# A helical minibinder against the HPr phosphorylation site

The starting design is a 92-residue helical minibinder that rests its third, fourth and fifth helices against the target, the PTS HPr component phosphorylation site from Eubacteriales. All structures here are modelled, and every change in binding is a prediction rather than a measurement.

Target sequence: MIETIVLIDTMEKIKKFNVACQHHMGDVTVCSGRNIADGKELYKYRIDGKSILGLYSLDLSTPVKVEIEGDIDEELKSVINEMIA

Starting design: GISAKTLRAIFEIIDRFLTRKGHSELAEQLREAIERYIKDPSDENKKIVAERLKELKAVFDGISMSDVDEFLNELERNGLLRPFLYFLREKQ

Backbone model:
Amino acid sequence: MIETIVLIDTMEKIKKFNVACQHHMGDVTVCSGRNIADGKELYKYRIDGKSILGLYSLDLSTPVKVEIEGDIDEELKSVINEMIA
Amino acid sequence: GISAKTLRAIFEIIDRFLTRKGHSELAEQLREAIERYIKDPSDENKKIVAERLKELKAVFDGISMSDVDEFLNELERNGLLRPFLYFLREKQ
């Protein structure tokens, strides 16, 4: 599993990210609502990156964690690199 | 919180959109779930709303991006986009 922090703060970025996620052969989870409790990092919201309404429902004005399962393909890697926070 | 009036306005737009896209059964189920929730926001009715919202999300994963934009723009023109997205986030 690969983890990265990205900023997906425009509708163009949301759509591009969602398309790349839908083409990816593994799960992509987007985590937002970060909080530290008892020295542990917790995320209030965990959304399937393949869900367009799910993505729109998140607060994406600040960086989010993206968890990628499976071998990352070039499309998703390129999209992630464009959006690195 | 979202007022009953705002929720009804949101889900009237959703009902029309789903009906146009051939999902009239889901449209009816969502309207029923939202009315029950407005009258009684019990844990049971919250779960039913959450189930219907999952089905709504699945519809949107199967339509074009231009159809998604059409829907979001209609909510935005009516000042309902932000309340809808917040409601969706809080009921997942």

In helix 3 of the binder, Leu56 and Phe60 lie against the target's Leu53, while Asp61 meets the target's Ser51 and hydrogen-bonds to the backbone of its Ile52. Helix 4 spans the target's Lys15, Ile52 and Tyr56. Helix 5 and the tail cover the target's Leu53, Tyr56 and Ser57 and extend to its Tyr45 and Ile47.

Each trial makes its swaps in the binder and is compared with the current lead, initially the starting design.

## The surface around the target's Ile52 and Leu53

What happens with Ala58→Lys and Val68→Ile?

Computed binding goes down, so the starting design remains the current lead. Position 58, in helix 3, has no lasting target contact with either residue. Position 68, in helix 4, touches the target's Ile52 before and after. Isoleucine's extra carbon may crowd that spot, but the contacts reveal no clear cause.

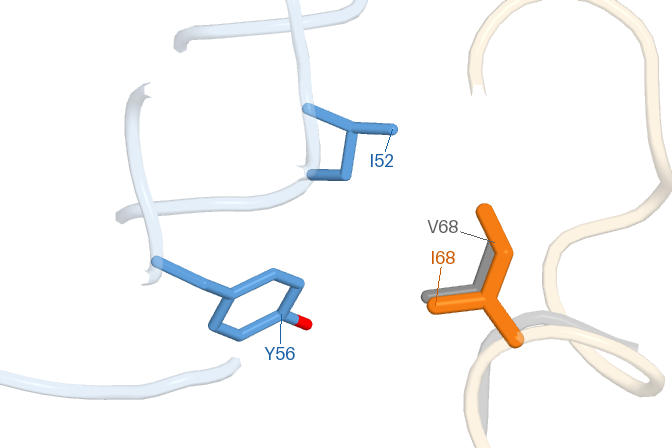
Val68→Ile beside the target's Ile52 and Tyr56, with the old side chain gray, the new one orange and target residues blue. The close-ups each come from a single predicted structure, whose polar contacts are dashed; only those that persist from model to model count as bonds in the text.

How do Phe60→Tyr and Asp61→Tyr fare in helix 3?

They are predicted to be severely damaging, and the binder has no reliable placement. In the current lead, Phe60 gives the target's Leu53 a nonpolar partner and Asp61 bonds to the backbone of the target's Ile52. A hydroxyl may be unwelcome at the first site, and a large ring is probably a poor substitute for a compact carboxylate at the second.

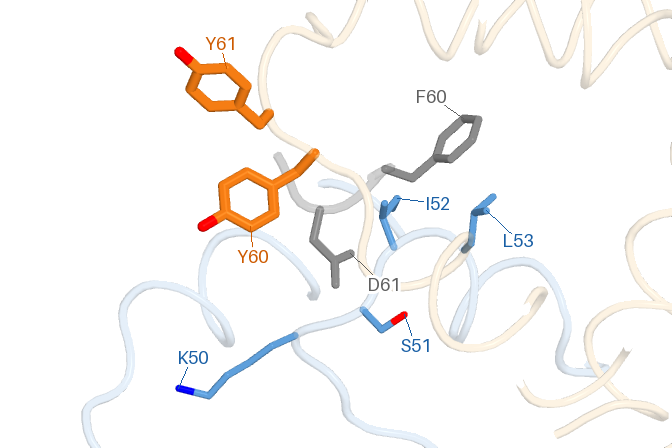
Phe60→Tyr and Asp61→Tyr, overlaid on the earlier design's pose, with the target's Lys50, Ser51, Ile52 and Leu53.

What follows from Leu85→Asn and Leu88→Tyr in helix 5?

Computed binding goes down steeply, leaving the docking uncertain. Leu85 normally lies against the target's Tyr56 and Ser57, and Leu88 against its Leu53 and Ser57. Asparagine brings a polar amide and tyrosine a bulky ring, and either could spoil the close fit that leucine offers.

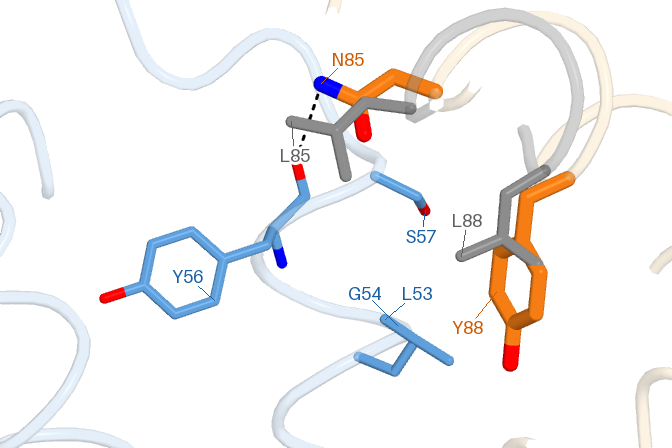
Leu88→Tyr and Leu85→Asn near the target's Leu53, Gly54, Tyr56 and Ser57.

What is the effect of Phe60→Glu with Asp69→Val?

The pair is predicted to impair binding greatly, and no dependable complex emerges. Glutamate replaces the ring beside the target's nonpolar Leu53 with a charge. In helix 4, valine cannot make the salt bridge that Asp69 forms with the target's Lys15. Both changes look unfavorable, though their shares cannot be separated.

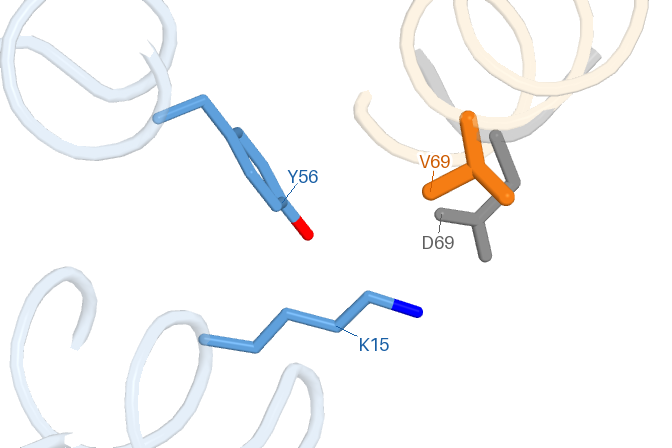
Asp69→Val, superimposed on the earlier design's pose, with the target's Lys15 and Tyr56.

## The supporting framework and helix 5

What do Leu30→Val and Asn73→Ala do?

They are predicted to be advantageous, and this variant becomes the current lead. Neither position 30, in helix 2, nor position 73, in helix 4, keeps a target contact before or after. Elsewhere, the binder's Lys57 comes against the target's Leu53 as the binder's Leu56 draws back. The helices may settle differently, and alanine generally suits a helix better than asparagine, but neither swap can be credited alone.

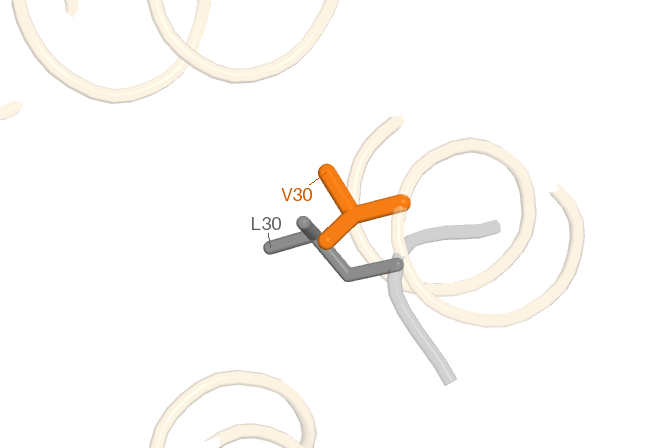
Leu30→Val, with no target residue near enough to be drawn.

How does helix 5 respond to Leu88→Pro and Arg89→Ala?

Computed binding goes down sharply, and the binder's position becomes doubtful. Leu88 otherwise touches the target's Leu53 and Ser57, while Arg89 stretches along its Tyr45 and Ser57. Proline lacks the backbone NH that a helix relies on, and alanine has little reach, so both the helix and its contact surface may suffer.

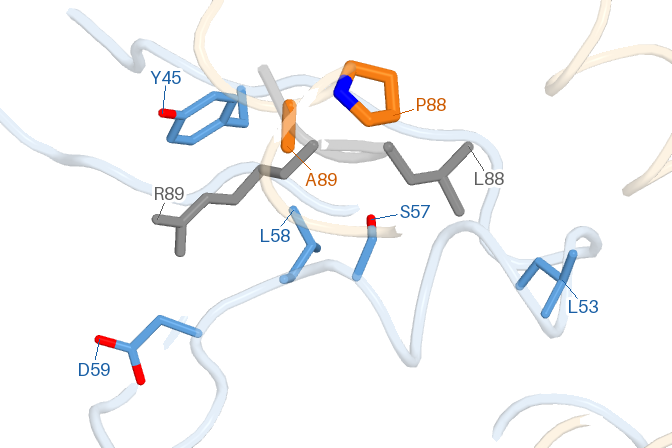
Arg89→Ala and Leu88→Pro, laid onto the earlier design's pose, with the target's Tyr45, Leu53, Ser57, Leu58 and Asp59.

What comes of Asp43→Pro and Leu53→Phe, both in the binder's helix 3?

This combination is predicted to be highly damaging. Neither position holds a steady target contact in either design, yet the binder's Glu90 stops leaning against the target's Tyr45. Proline's rigidity or phenylalanine's bulk could disturb the fold, though the contacts alone hardly explain so large a drop.

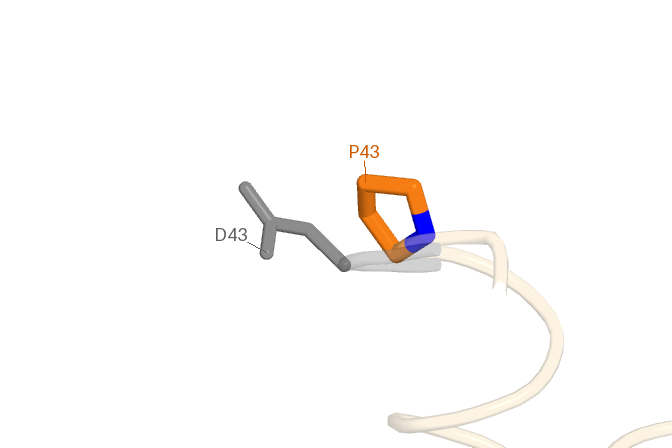
Asp43→Pro, which has no target residue close enough to show.

## Helix 3 and the adjoining contacts

What happens when Leu56→Phe accompanies Lys57→Leu?

Binding is predicted to be strongly impaired, with no trustworthy docking. In the current lead, Leu56 only grazes the target's Leu53, while Lys57 rests against it. Both replacements are hydrophobic, so a greasy side chain is evidently no guarantee here. A rigid ring or a branched chain may have the wrong shape.

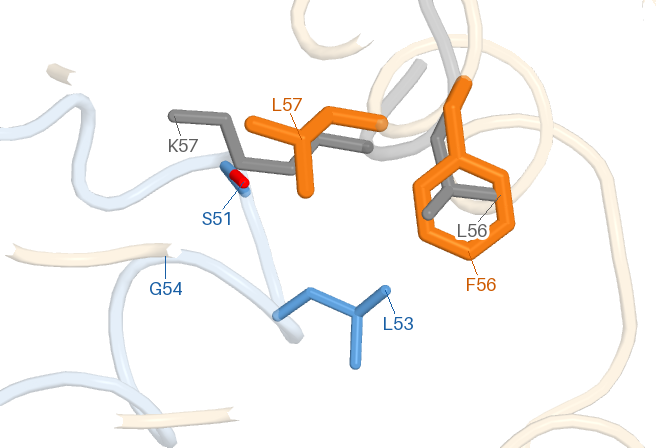
Lys57→Leu and Leu56→Phe next to the target's Ser51, Leu53 and Gly54.

How does the design do with Leu56→Glu and Leu72→Phe?

Computed binding goes down a long way, and the arrangement of the two proteins is unresolved. Glutamate puts a charge where Leu56 brushes the target's Leu53. In helix 4, phenylalanine enlarges the side chain that meets the target's Tyr56. Aromatic rings can pair well, but this site may lack the room.

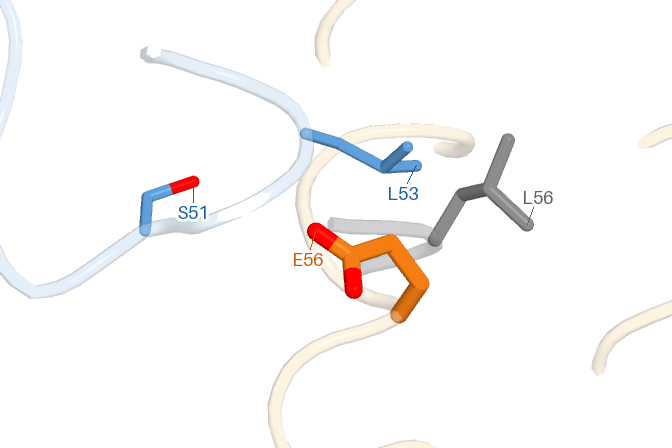
Leu56→Glu, overlaid on the earlier design's pose, with the target's Ser51 and Leu53.

What results from Lys57→His together with Asp69→Glu?

The swaps are predicted to be very damaging. His57 keeps lysine's contact with the target's Leu53 and adds a hydrogen bond to its Ser51, while Glu69 preserves the salt bridge to the target's Lys15. These contacts do not account for the loss, which shows that an added hydrogen bond need not mean better predicted binding.

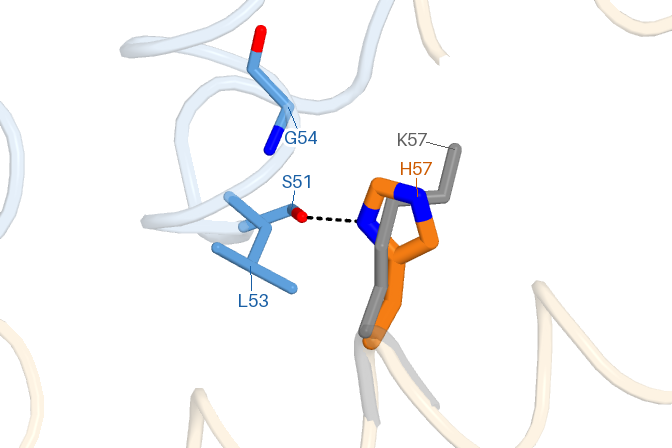
Lys57→His alongside the target's Ser51, Leu53 and Gly54.

What do Phe60→Met, Asp61→Glu and Leu85→Phe do together?

They are predicted to impair binding severely, and the binder finds no convincing placement. Methionine removes the ring facing the target's Leu53, glutamate lengthens the side chain that bonds to the backbone of its Ile52, and phenylalanine adds bulk by its Tyr56 and Ser57. Each swap keeps the broad chemistry, suggesting that exact shape matters for at least one.

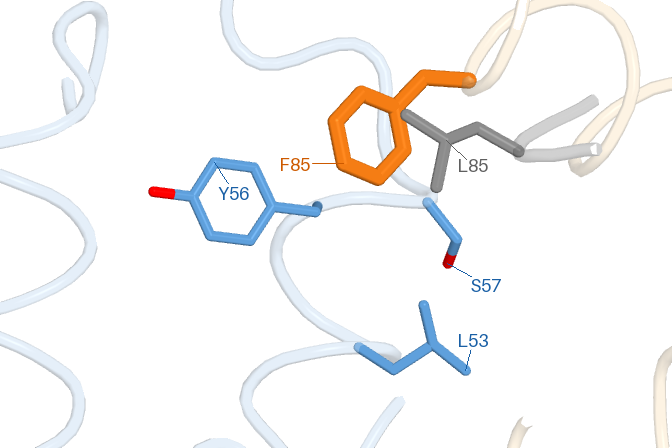
Leu85→Phe with the target's Leu53, Tyr56 and Ser57.

## Helix 5 and the edges of the interface

How do Leu88→Met and Arg89→Lys turn out?

Computed binding goes down heavily, and the modelled complex is unreliable. Methionine is still nonpolar but lacks the branched shape that Leu88 presents to the target's Leu53 and Ser57. Lysine keeps the charge of Arg89 but loses its flat guanidinium group, which may suit the target's Tyr45.

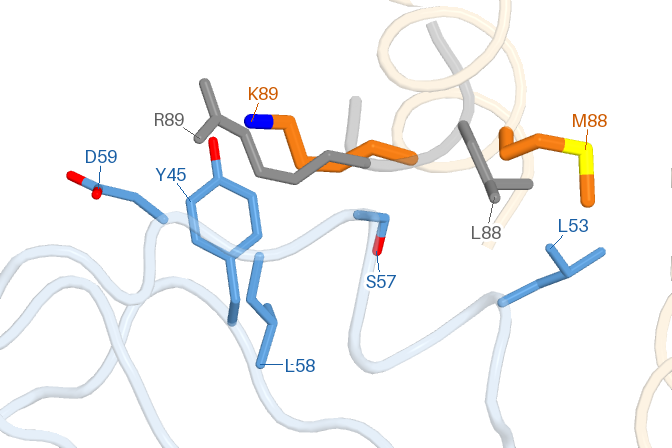
Arg89→Lys and Leu88→Met near the target's Tyr45, Leu53, Ser57, Leu58 and Asp59.

What is the outcome of Asp15→Arg, Lys57→Met and Lys91→Asn?

Computed binding goes up, and all three swaps pass into the current lead. Binder positions 15, in helix 1, and 91, in helix 5, have no persistent target contact before or after. Met57 lies against the target's Leu53 as lysine did, offering a similarly flexible, unbranched chain without the charge. That could suit the site, and fits the earlier losses with leucine and histidine, but no variant isolates it.

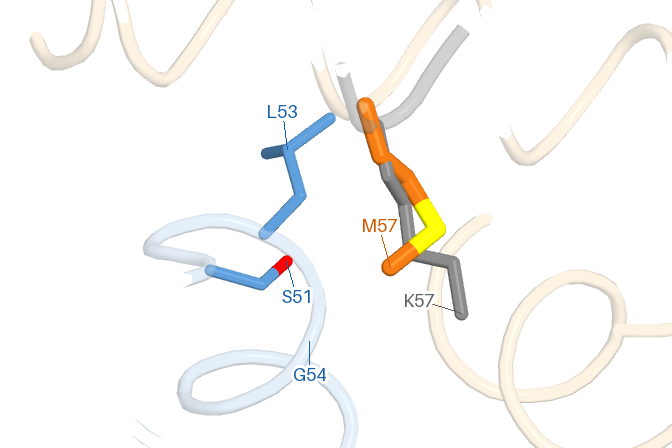
Lys57→Met beside the target's Ser51, Leu53 and Gly54.

What happens with Asp61→Val and Gln92→Asn?

A large predicted impairment of binding follows. Val61 touches the target's Lys50 and Ser51 but cannot keep aspartate's hydrogen bond to the backbone of its Ile52. At the tail, Asn92 loses the faint contact of Gln92 with the target's Ile47 and Ser57.

New contacts also appear: the binder's Leu56 meets the target's Leu53, Phe60 meets its Ile52, and Met57 makes a backbone hydrogen bond with its Ser51. They apparently fail to compensate, perhaps because the bond from Asp61 matters more.

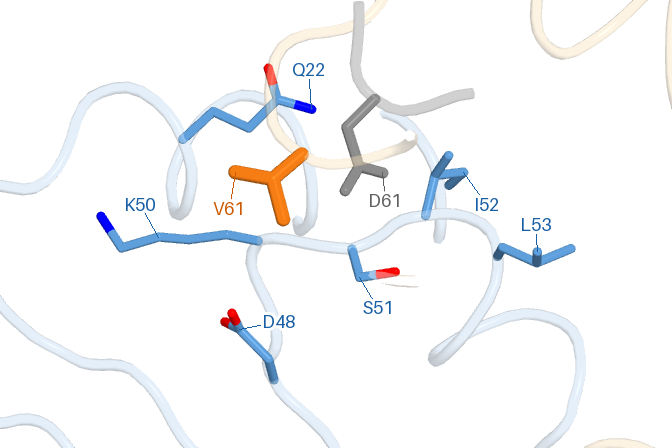
Asp61→Val among the target's Gln22, Asp48, Lys50, Ser51, Ile52 and Leu53.

How do Met65→Val and Glu90→Asn affect the design?

They are predicted to be deeply damaging. In helix 4, Met65 spans the target's Lys15 and Ile52, whereas valine reaches only Lys15. In helix 5, Asn90 retains the hydrogen bond to the target's Tyr45 but no longer nestles against that residue as Glu90 does. Both replacements are shorter, so lost reach is a plausible cause.

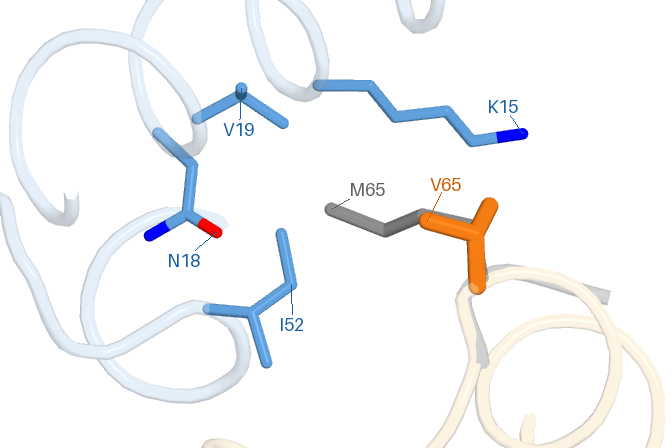
Met65→Val with the target's Lys15, Asn18, Val19 and Ile52.

What follows from Leu56→Met and Arg77→Lys?

The pair is predicted to improve binding, making this variant the current lead. Leu56 by now has no steady target contact, whereas Met56 lightly brushes the target's Leu53. Position 77, in helix 4, has no lasting contact with either residue. A flexible nonpolar chain may fit position 56 better than the ring or charge tried earlier, although so light a touch is a thin explanation.

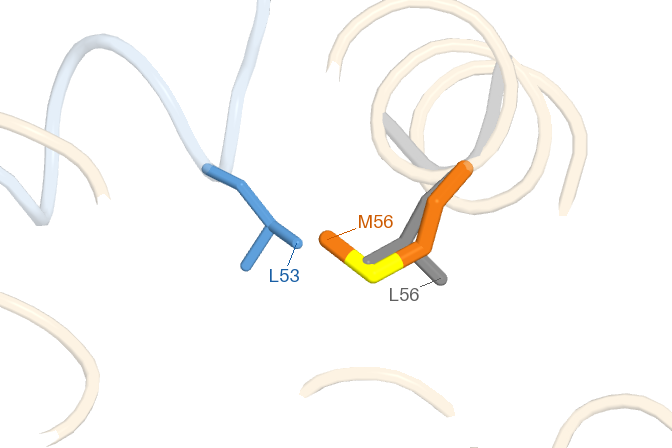
Leu56→Met near the target's Leu53.

What do Phe84→Glu and Leu85→Tyr bring to helix 5?

Computed binding goes down drastically, with no credible placement, so the current lead stands. Phe84 only skims the target's Leu53 but may also support the binder's fold, which glutamate would do poorly. Tyrosine adds bulk where Leu85 meets the target's Tyr56 and Ser57. Variants with asparagine, phenylalanine and tyrosine here all lose, hinting at a leucine-sized space, though each carries other swaps.

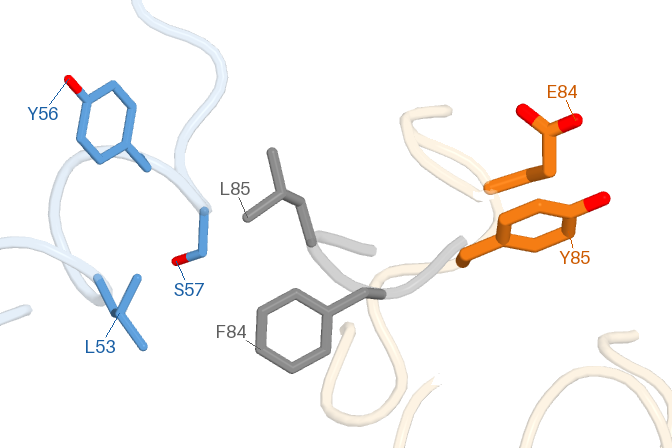
Leu85→Tyr and Phe84→Glu, superimposed on the earlier design's pose, with the target's Leu53, Tyr56 and Ser57.

## The resulting interface

The best design overall carries Asp15→Arg, Leu30→Val, Leu56→Met, Lys57→Met, Asn73→Ala, Arg77→Lys and Lys91→Asn. It is predicted to bind far better than the starting design, with a confidently modelled interface.

Final design: GISAKTLRAIFEIIRRFLTRKGHSELAEQVREAIERYIKDPSDENKKIVAERLKEMMAVFDGISMSDVDEFLAELEKNGLLRPFLYFLRENQ

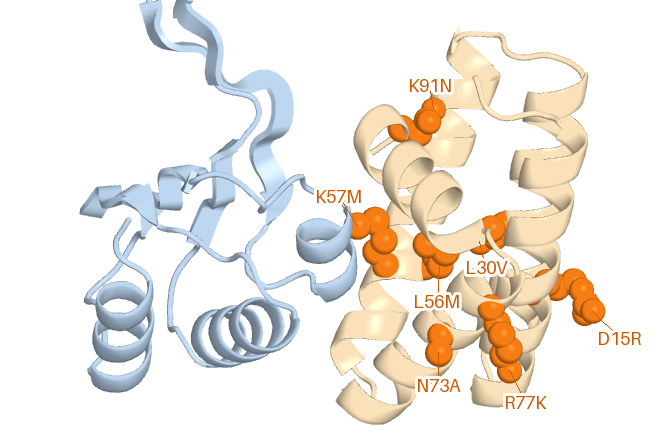
The whole final complex, with the target pale blue, the binder pale orange and side chains that differ from the start as orange spheres.

## What this target wants from a binder

The predictions favor well-fitted nonpolar cover over the target's Ile52, Leu53 and Tyr56. The binder's Met57, Phe60 and Leu88 surround the target's Leu53, Met65 and Val68 meet its Ile52, and Leu72 and Leu85 meet its Tyr56. Flexible methionine is favored at binder positions 56 and 57, and its length seems useful at 65, where it also reaches the target's Lys15 and Asn18.

Around this patch, the predictions favor short acids on the binder: Asp61 for the backbone of the target's Ile52, and Asp69 for its Lys15. Longer polar side chains suit the other edge, where the binder's Arg89 and Glu90 hydrogen-bond to the target's Tyr45 and Gln92 to its Ser57.

They disfavor new aromatic bulk at the interface, acids facing the target's Leu53, proline in the contacting helices and shortened side chains at binder positions 65, 89 and 90. Because the swaps come in groups, these preferences are inferences. Every predicted gain leaves the binder's Phe60, Asp61, Asp69, Leu85, Leu88 and Arg89 intact, and changes only the edge of the interface or the framework behind it.